# Substitutions in an antibody Fv modelled against a Salvia DRBM domain-containing protein

The target was a DRBM domain-containing protein from Salvia.

Target sequence: MLSQECRNPSPNFSNPTSSTVSVNSNNQSDFVKGSAKAYLHLLCTAKHWKQPLFECCNEEGPPHIKLFTFKVSILSEVGFVILESYSHARSTKKAAAEDAAEGALWCLKHMTI

Starting Fv, numbered sequentially along each chain: VH: QVQLVQSGAEVKKPGSSVKVSCKASGGTFRNVKDSWVRQAPGQGLEWMGSIVPVDGRANYAQKFQGRVTITADESTSTAYMELSSLRSEDTAVYYCAREGVLAFVHWGQGTLVTVSS VL: DIQMTQSPSSVSASVGDRVTITCRASQGVLTFLNWYQQKPGKAPKLLIYAADLLASGVPSRFSGSGSGTDFTLTISSLQPEDFATYYCQQEFLNYTFGQGTKVEIK

Co-folded model of the target and the binder:
């Protein structure tokens, strides 16, 4: 078994009644590089890994406060699973995908040894 | 723990080739890449290239493209680095290194290759 | 290639001193920056990976910081066994080492 499962250790910012805390967008180059999905894409390219695969793996709650959980899978160029990261439940699919990417990046920083 | 043991020192003439081996033994760990790094006397570290052993694909530093060949034999847990058309400035200690997901975690003891007339 | 420039090239310091070594990348490498220690006649040894994470068995007097292009290795209280050469290395695009910083004990 070569895969590891990860989860972003940051506090869950997803709240049914609150909007996401907005990333400061007044610096466009930082805004692009500030996206965890974009950063992970660049990293996978640099490491000659397959592009990260994102999928919604759970939806829960009533329709007006539905929460989504995403998984991102990081694969070697030949397809063995390096790690998988699951998001916290988030109020939008976009936020869940970003959270999964943050978890993957956190895991890569913390699991080298 | 993983130990990387390299082949012994070599003395070579200009224009010839050298092939250094690196055998892994011991422990369990994930091995994502095998890399080769050299160090000329009194100088810093210089990455030469890497291979992903499971698929055999190699990636080389541009400086060494065309002169270096890196291979791996998964069945013997051994990686090889061959450097051709040797010059005196290729005199160096050659290290193998292995990484898991990040960083060169395990290093071989180094192989001195001396190129002289 | 991404060029890595270390500063200073050498430092002479006393036991107990705080030593700071900097590393600058020619383009952003996110946090994929490692630090190695090398003593004469020995293979390099990993100290710090992912900019700020200590490798197993590394004393807590070593710390790393930075992201993007600017990185720092700090030895909070220099010990006699810390006499060595230190290298930064990026792994965002292939692998590039800095030129090294020699730390000498007075």
């Amino acid at each position: 078994m070569l895969s590891q499962e990860c989860r972003n250790p940051s506090p869950n910012f997803s709240n049914p009644t609150s909007s996401t805390v907005s990333v400061n967008s007044n610096n466009q180059s930082d805004f692009v590089k500030g996206s965890a999905k974009a950063y992970l894409h660049l990293l996978c390219t640099a490491k000659h890994w397959k592009q990260p695969l994102f999928e919604c793996c759970n939806e829960e709650g009533p329709p007006h406060i539905k929460l989504f959980t995403f998984k991102v899978s990081i694969l070697s160029e030949v397809g063995f699973v390096i790690l998988e990261s699951y998001s916290h439940a988030r109020s939008t699919k976009k936020a869940a995908a970003e959270d999964a990417a943050e978890g993957a990046l956190w895991c890569l920083k913390h699991m080298t040894i | 723990q993983v130990q990387l043991v390299q082949s012994g020192a070599e003395v070579k003439k200009p224009g010839s080739s050298v092939k250094v081996s690196c055998k892994a033994s011991g422990g369990t760990f994930r091995n994502v890449k095998d890399s080769w790094v050299r160090q000329a006397p009194g100088q810093g570290l210089e990455w030469m290239g890497s291979i992903v052993p499971v698929d055999g694909r190699a990636n080389y530093a541009q400086k060494f493209q065309g002169r270096v060949t890196i291979t791996a034999d998964e069945s013997t847990s051994t990686a090889y680095m061959e450097l051709s058309s040797l010059r005196s400035e290729d005199t160096a200690v050659y290290y193998c290194a292995r990484e898991g997901v990040l960083a060169f975690v395990h290093w071989g003891q180094g192989t001195l290759v001396t190129v002289s007339s | 290639d991404i060029q890595m420039t270390q500063s200073p090239s050498s430092v002479s310091a006393s036991v107990g001193d705080r030593v700071t070594i900097t590393c600058r990348a020619s383009q952003g490498v996110l946090t994929f920056l490692n630090w190695y220690q090398q003593k004469p006649g020995k293979a390099p040894k990993l100290l710090i990976y992912a900019a700020d994470l200590l490798a197993s068995g590394v004393p807590s007097r070593f710390s790393g910081s930075g992201s993007g292009t600017d990185f720092t290795l700090t030895i909070s209280s220099l010990q006699p066994e810390d006499f060595a050469t230190y290298y930064c290395q990026q792994e965002f695009l292939n692998y590039t080492f800095g030129q090294g910083t020699k730390v000498e004990i007075k």

All structures and effects described here were computed predictions, not measurements.

## Light-chain Phe32Tyr

The first candidate added a hydroxyl to light-chain Phe32 in CDR-L1, whose contacts were unknown because the starting design could not be placed reliably on the target. The predicted outcome was a loss of binding. The variant was equally hard to place, leaving no structural explanation, and the starting design remained the current lead.

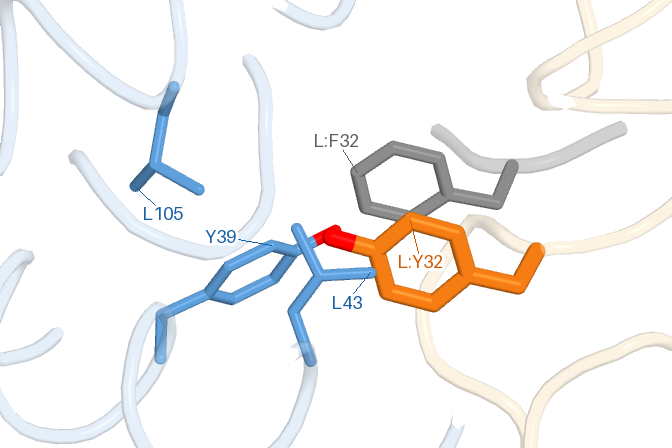
Light-chain Phe32Tyr near target Tyr39, Leu43 and Leu105, with the old side chain gray, the new one orange and target residues blue. In every panel, a dashed line is a polar contact in that particular model; the text counts only contacts that most of the models share.

## Light-chain Thr31Asp

Neighbouring light-chain Thr31, likewise without assignable contacts, was replaced by aspartate. Predicted affinity increased, and this candidate became the current lead. Asp31 formed a hydrogen bond to target Tyr39 and a salt bridge with target Lys109, suggesting that its carboxylate provided an anchor that neutral threonine could not.

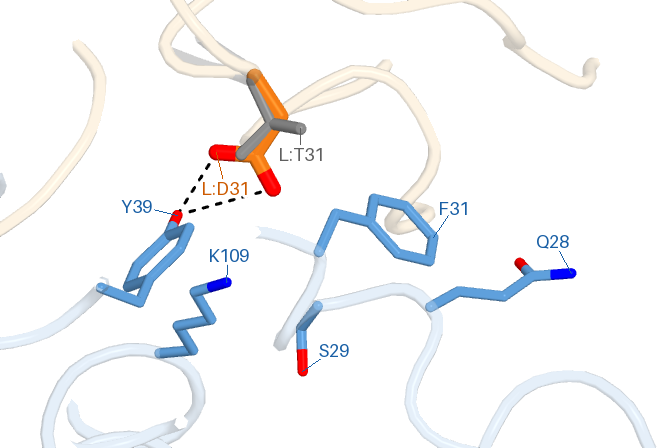
Light-chain Thr31Asp near target Phe31, Tyr39 and Lys109, with the old binder superimposed on the new pose.

## Heavy-chain Phe29Tyr and Arg57His

Heavy-chain Phe29 in CDR-H1 rested against target Ile113, while Arg57 in CDR-H2 grazed target Glu77 and Val78. With both replaced, modelled binding was likely better than that of the current lead, and the pair was carried forward. The binder shifted, Tyr29 made no consistent contact, and His57 only brushed Glu77. These contacts did not explain the gain, which could not be assigned to either substitution.

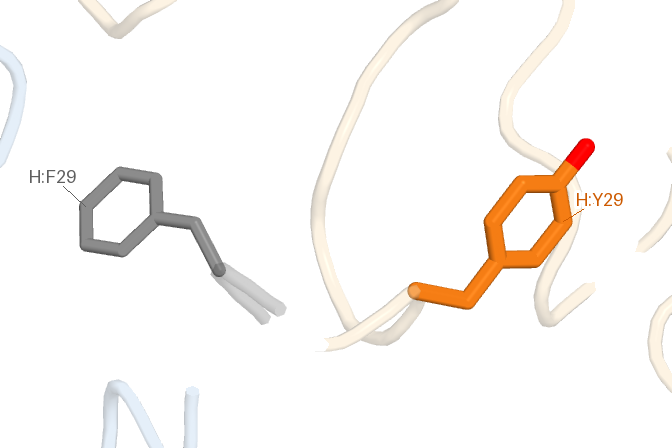
Heavy-chain Phe29Tyr, with the old binder superimposed on the new pose and no target residue close enough to draw.

## Heavy-chain Lys33Gln and light-chain Phe32Ile

Heavy-chain Lys33 lay at the edge of target Lys47, and light-chain Phe32 covered a helical patch formed by target Tyr39, Leu42, Leu43 and Ala46. Judged against the current lead, the double variant's predicted hold was looser, and it was discarded. Gln33 remained marginal, while Ile32 only grazed Tyr39 and Leu43. The binder moved and gained contacts with target Trp49, Glu77 and Thr112. Poorer coverage of the patch plausibly outweighed these, although Lys33Gln may also have contributed.

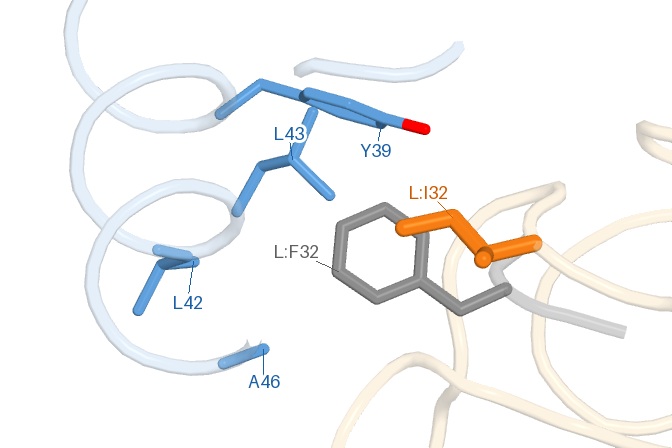
Light-chain Phe32Ile beside target Tyr39, Leu42, Leu43 and Ala46.

## Light-chain Phe32Val and Phe92Pro

This candidate replaced the same light-chain Phe32 together with Phe92, a CDR-L3 residue in faint contact with target Ala46. The prediction was a probable impairment, and the current lead stood. Pro92 stayed peripheral, and Val32 retained only a slight contact with target Leu43. The binder shifted, exchanging several contacts, including the packing of light-chain Asp31 on target Tyr39. Valine was probably too short to span the patch, though an effect of proline on its loop could not be excluded.

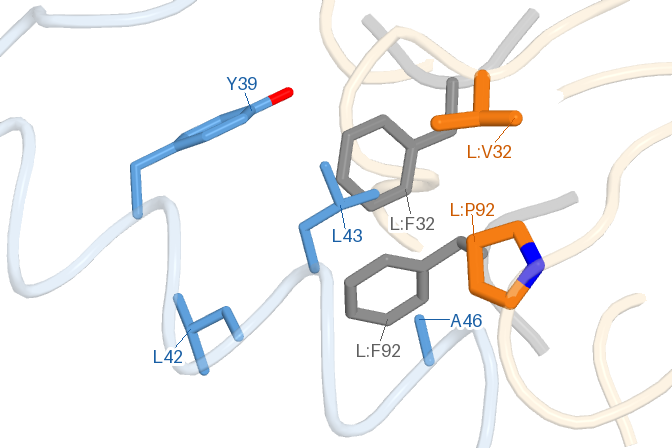
Light-chain Phe32Val and Phe92Pro with target Tyr39, Leu42, Leu43 and Ala46.

## Light-chain Asp52Trp and Phe92Leu

Light-chain Asp52 in CDR-L2 had no stable target contact, and Phe92 only skimmed target Ala46. The computed outcome of replacing both was a large loss of binding, so neither substitution was kept. No reliable pose emerged. A bulky indole in place of a small acid might have been disruptive, but no contacts were available to support this.

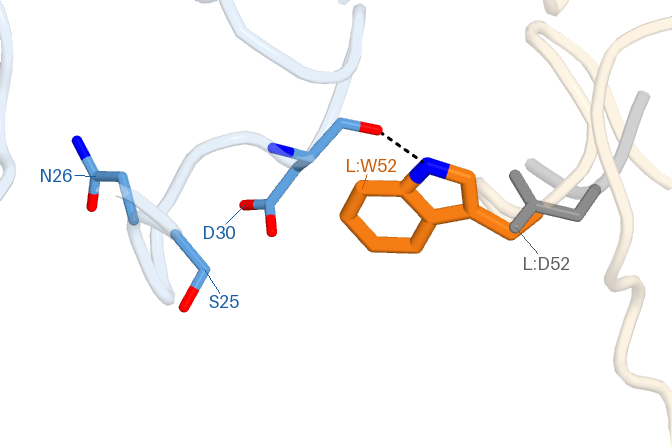
Light-chain Asp52Trp near target Ser25, Asn26 and Asp30.

## Light-chain Asp31Ser and Ser56Glu

In the current lead, light-chain Asp31 lay against target Tyr39 and hydrogen-bonded to it, whereas Ser56 in CDR-L2 made no lasting contact. The double variant's predicted affinity decreased sharply, and it was dropped. Its position on the target was again uncertain. Removal of the anchoring carboxylate was the likelier cause, since the design with threonine there had also been hard to place, but Ser56Glu was not tested separately.

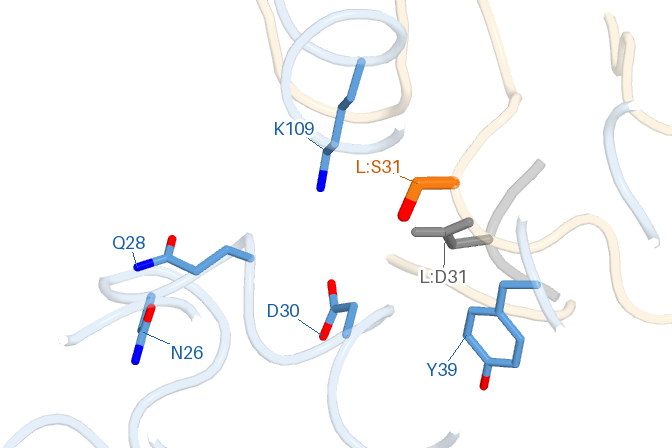
Light-chain Asp31Ser near target Gln28, Asp30, Tyr39 and Lys109.

## Light-chain Leu53Ser

Light-chain Leu53 in CDR-L2 was packed against target Lys109. With serine in its place, modelled binding was likely worse than that of the current lead, which was retained. Ser53 scarcely reached the lysine, and the binder moved so that light-chain Phe32 lost target Leu42. A new salt bridge between light-chain Asp52 and Lys109 did not compensate, suggesting that the lysine's long aliphatic stem benefited from a nonpolar neighbour.

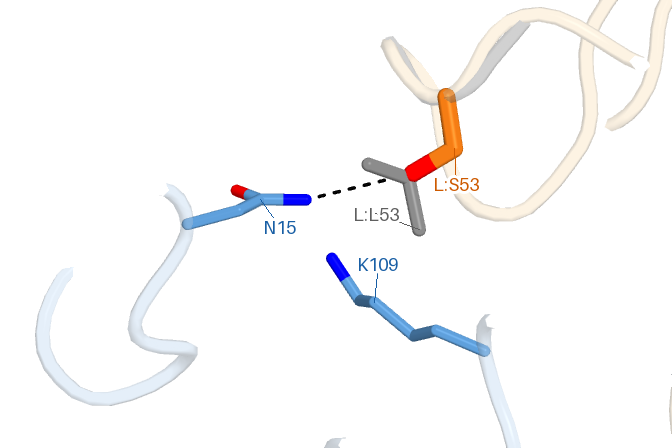
Light-chain Leu53Ser near target Asn15 and Lys109, with the old binder superimposed on the new pose.

## Heavy-chain His57Ile and Gly100Val

Heavy-chain His57 touched target Glu77 only lightly, and Gly100 in CDR-H3 had no persistent partner. The double variant's predicted hold was firmer, and it became the current lead. Ile57 packed against Glu77, while Val100 met target Thr112 through packing and a backbone hydrogen bond. Heavy-chain Leu102 gained the same interactions with Thr112, and light-chain Tyr49 settled against target Lys109. Valine may have stiffened the loop in a favorable shape, although the contributions of the two substitutions were not separated.

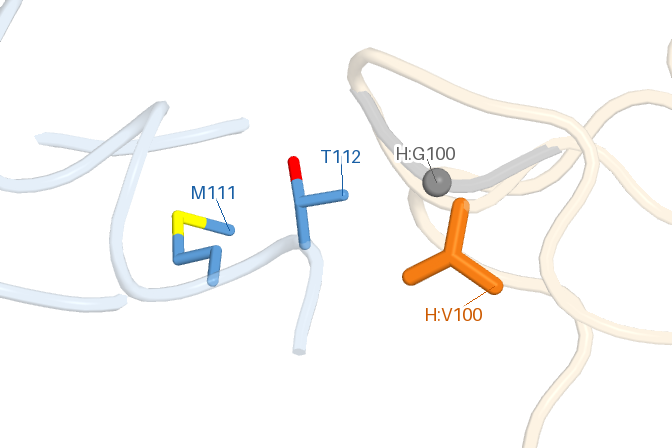
Heavy-chain Gly100Val beside target Met111 and Thr112.

## Heavy-chain Leu102His

Heavy-chain Leu102 in CDR-H3 contacted target Leu43, Lys109 and Thr112, with a backbone hydrogen bond to the last. Histidine was predicted to be a severe impairment and was not adopted. His102 merely grazed target Leu43 and Lys47, and heavy-chain Val100, heavy-chain Val101 and light-chain Tyr49 all lost interactions with Thr112. The polar imidazole probably suited this largely nonpolar site poorly, unsettling its neighbours as well.

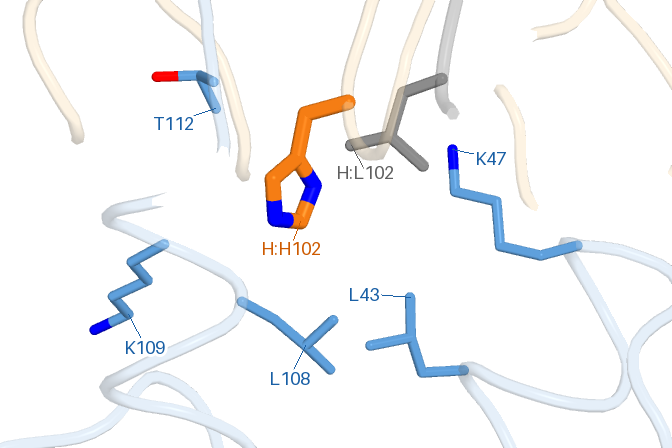
Heavy-chain Leu102His among target Leu43, Lys47, Leu108, Lys109 and Thr112.

## Heavy-chain Leu102Phe

The same heavy-chain leucine, seated among target Leu43, Lys109 and Thr112, was next replaced by phenylalanine. The computed outcome was no real change in binding, and the current lead kept leucine. Phe102 preserved the packing and hydrogen bond and also reached target Leu108, while heavy-chain Val101 lost Thr112. The site thus appeared to accept a ring, provided it was hydrophobic.

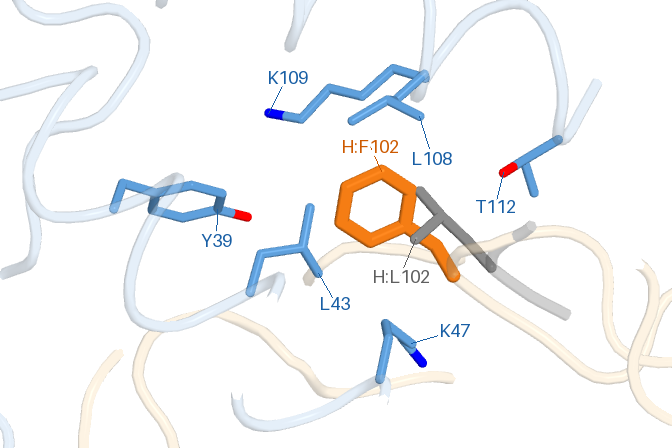
Heavy-chain Leu102Phe among target Tyr39, Leu43, Lys47, Leu108, Lys109 and Thr112.

## Light-chain Asp31Asn and Phe92Val

Light-chain Asp31 now packed and hydrogen-bonded with target Tyr39 and paired with target Lys109, while Phe92 remained on the fringe of target Ala46. The double variant's predicted affinity fell steeply, and it was set aside. Val92 stayed marginal, but Asn31 lost Tyr39 and hardly touched Lys109. The binder shifted, separating light-chain Phe32 from target Leu42 and Ala46, and light-chain Tyr49 from Lys109. Because asparagine resembles aspartate in shape, the missing charge was a plausible cause, though Phe92Val confounded the comparison.

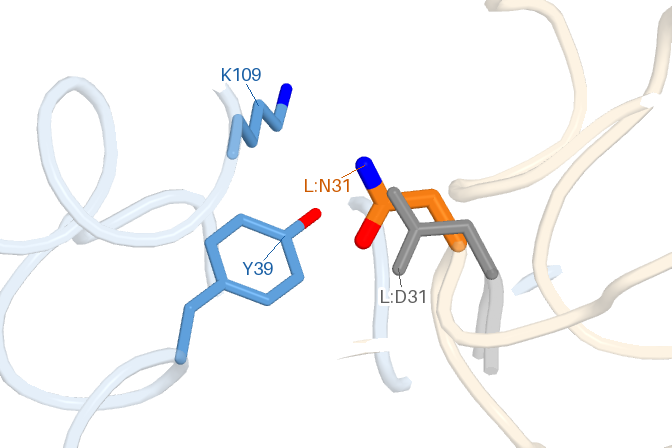
Light-chain Asp31Asn beside target Tyr39 and Lys109.

## Light-chain Phe32Val

Here light-chain Phe32, still covering target Tyr39, Leu42, Leu43 and Ala46, was the only residue changed. Modelled binding was likely far worse than that of the current lead, which was kept. Val32 only brushed Tyr39 and Leu43. Light-chain Phe92 closed on Ala46, but heavy-chain Val54 and Ile57 lost target Phe80 and Glu77, respectively. Valine alone therefore sufficed for the predicted loss, probably because it left the patch underfilled.

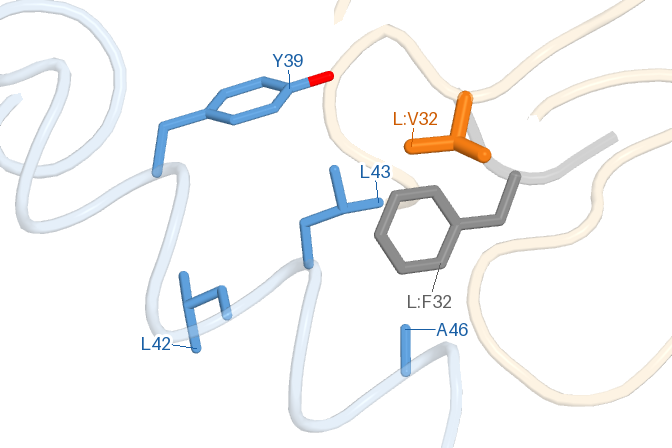
Light-chain Phe32Val facing target Tyr39, Leu42, Leu43 and Ala46.

## Light-chain Phe32Leu and Phe92Leu

Leucine replaced both light-chain Phe32, on the helical patch, and Phe92, at the margin of target Ala46. The predicted hold was neither firmer nor looser, so the current lead was unchanged. Leu32 packed only against target Leu43, and Leu92 remained peripheral. Leucine, which branches farther from the backbone than valine or isoleucine, may have reached Leu43 more effectively, although compensation by Leu92 was possible. This tolerance also pointed tentatively to Asp52Trp as the cause of the earlier loss involving Phe92Leu.

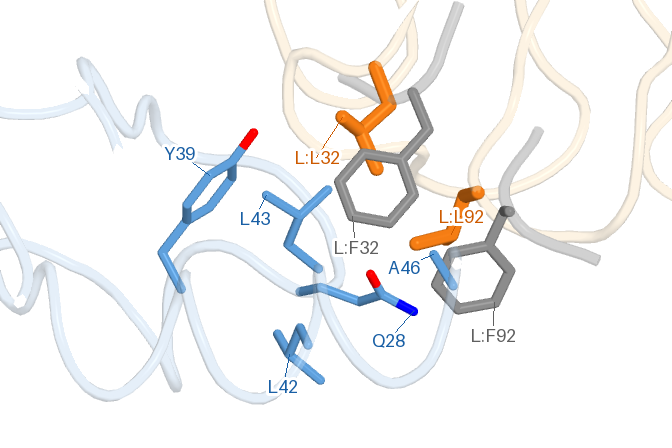
Light-chain Phe32Leu and Phe92Leu with target Gln28, Tyr39, Leu42, Leu43 and Ala46.

## Heavy-chain Ile57Gln and light-chain Leu30Met

Heavy-chain Ile57 rested on target Glu77, and light-chain Leu30 in CDR-L1 on target Leu42. Replacing both was predicted to impair binding greatly, and the candidate was rejected. Met30 kept Leu42 and added target Tyr39, but Gln57 made no stable contact, and heavy-chain Val101 lost target Thr112. The lost heavy-chain packing offered the more evident explanation, although neither substitution was examined alone.

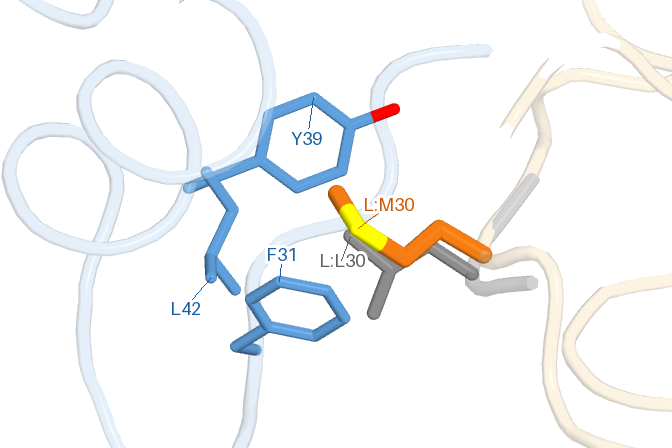
Light-chain Leu30Met near target Phe31, Tyr39 and Leu42.

## The resulting design

The best design carried light-chain Thr31Asp with heavy-chain Phe29Tyr, Arg57Ile (by way of histidine) and Gly100Val. Its predicted binding was far better than that of the starting Fv, with moderate confidence in the modelled interface.

Final sequence: VH: QVQLVQSGAEVKKPGSSVKVSCKASGGTYRNVKDSWVRQAPGQGLEWMGSIVPVDGIANYAQKFQGRVTITADESTSTAYMELSSLRSEDTAVYYCAREVVLAFVHWGQGTLVTVSS VL: DIQMTQSPSSVSASVGDRVTITCRASQGVLDFLNWYQQKPGKAPKLLIYAADLLASGVPSRFSGSGSGTDFTLTISSLQPEDFATYYCQQEFLNYTFGQGTKVEIK

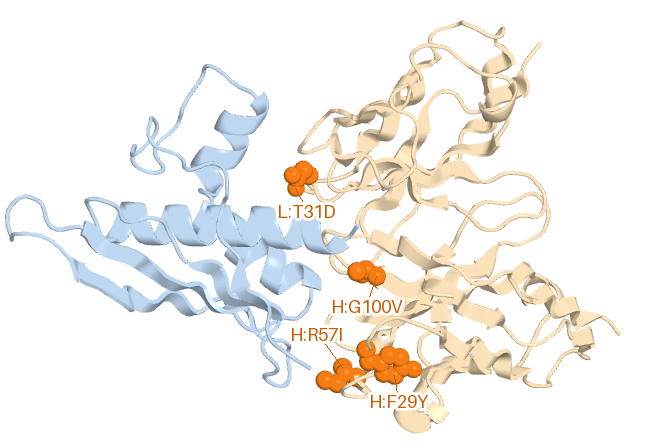
The final complex, with the target pale blue, the binder pale orange and side chains differing from the start shown as orange spheres.

## What the predictions favored

On the light chain, the predictions favored aspartate at position 31, engaging target Tyr39 and Lys109, and phenylalanine at 32, covering target Tyr39, Leu42, Leu43 and Ala46. Leucine at 32 was tolerated alongside Phe92Leu. Light-chain Leu53 supplied useful nonpolar packing against Lys109.

On the heavy chain, position 102 called for leucine or phenylalanine against target Leu43, Lys109 and Thr112. Val100 on target Thr112 and Ile57 on target Glu77 were favored as a pair. Heavy-chain Glu99 and light-chain Glu91 formed salt bridges with target Lys47, and heavy-chain Val101 packed against target Leu108, Met111 and Thr112, but these binder positions were never varied.

The predictions argued most directly against valine at light-chain 32, serine at light-chain 53 and histidine at heavy-chain 102. Evidence from paired substitutions or uncertain poses also discouraged neutral residues at light-chain 31, isoleucine or tyrosine at light-chain 32, tryptophan at light-chain 52 and glutamine at heavy-chain 57.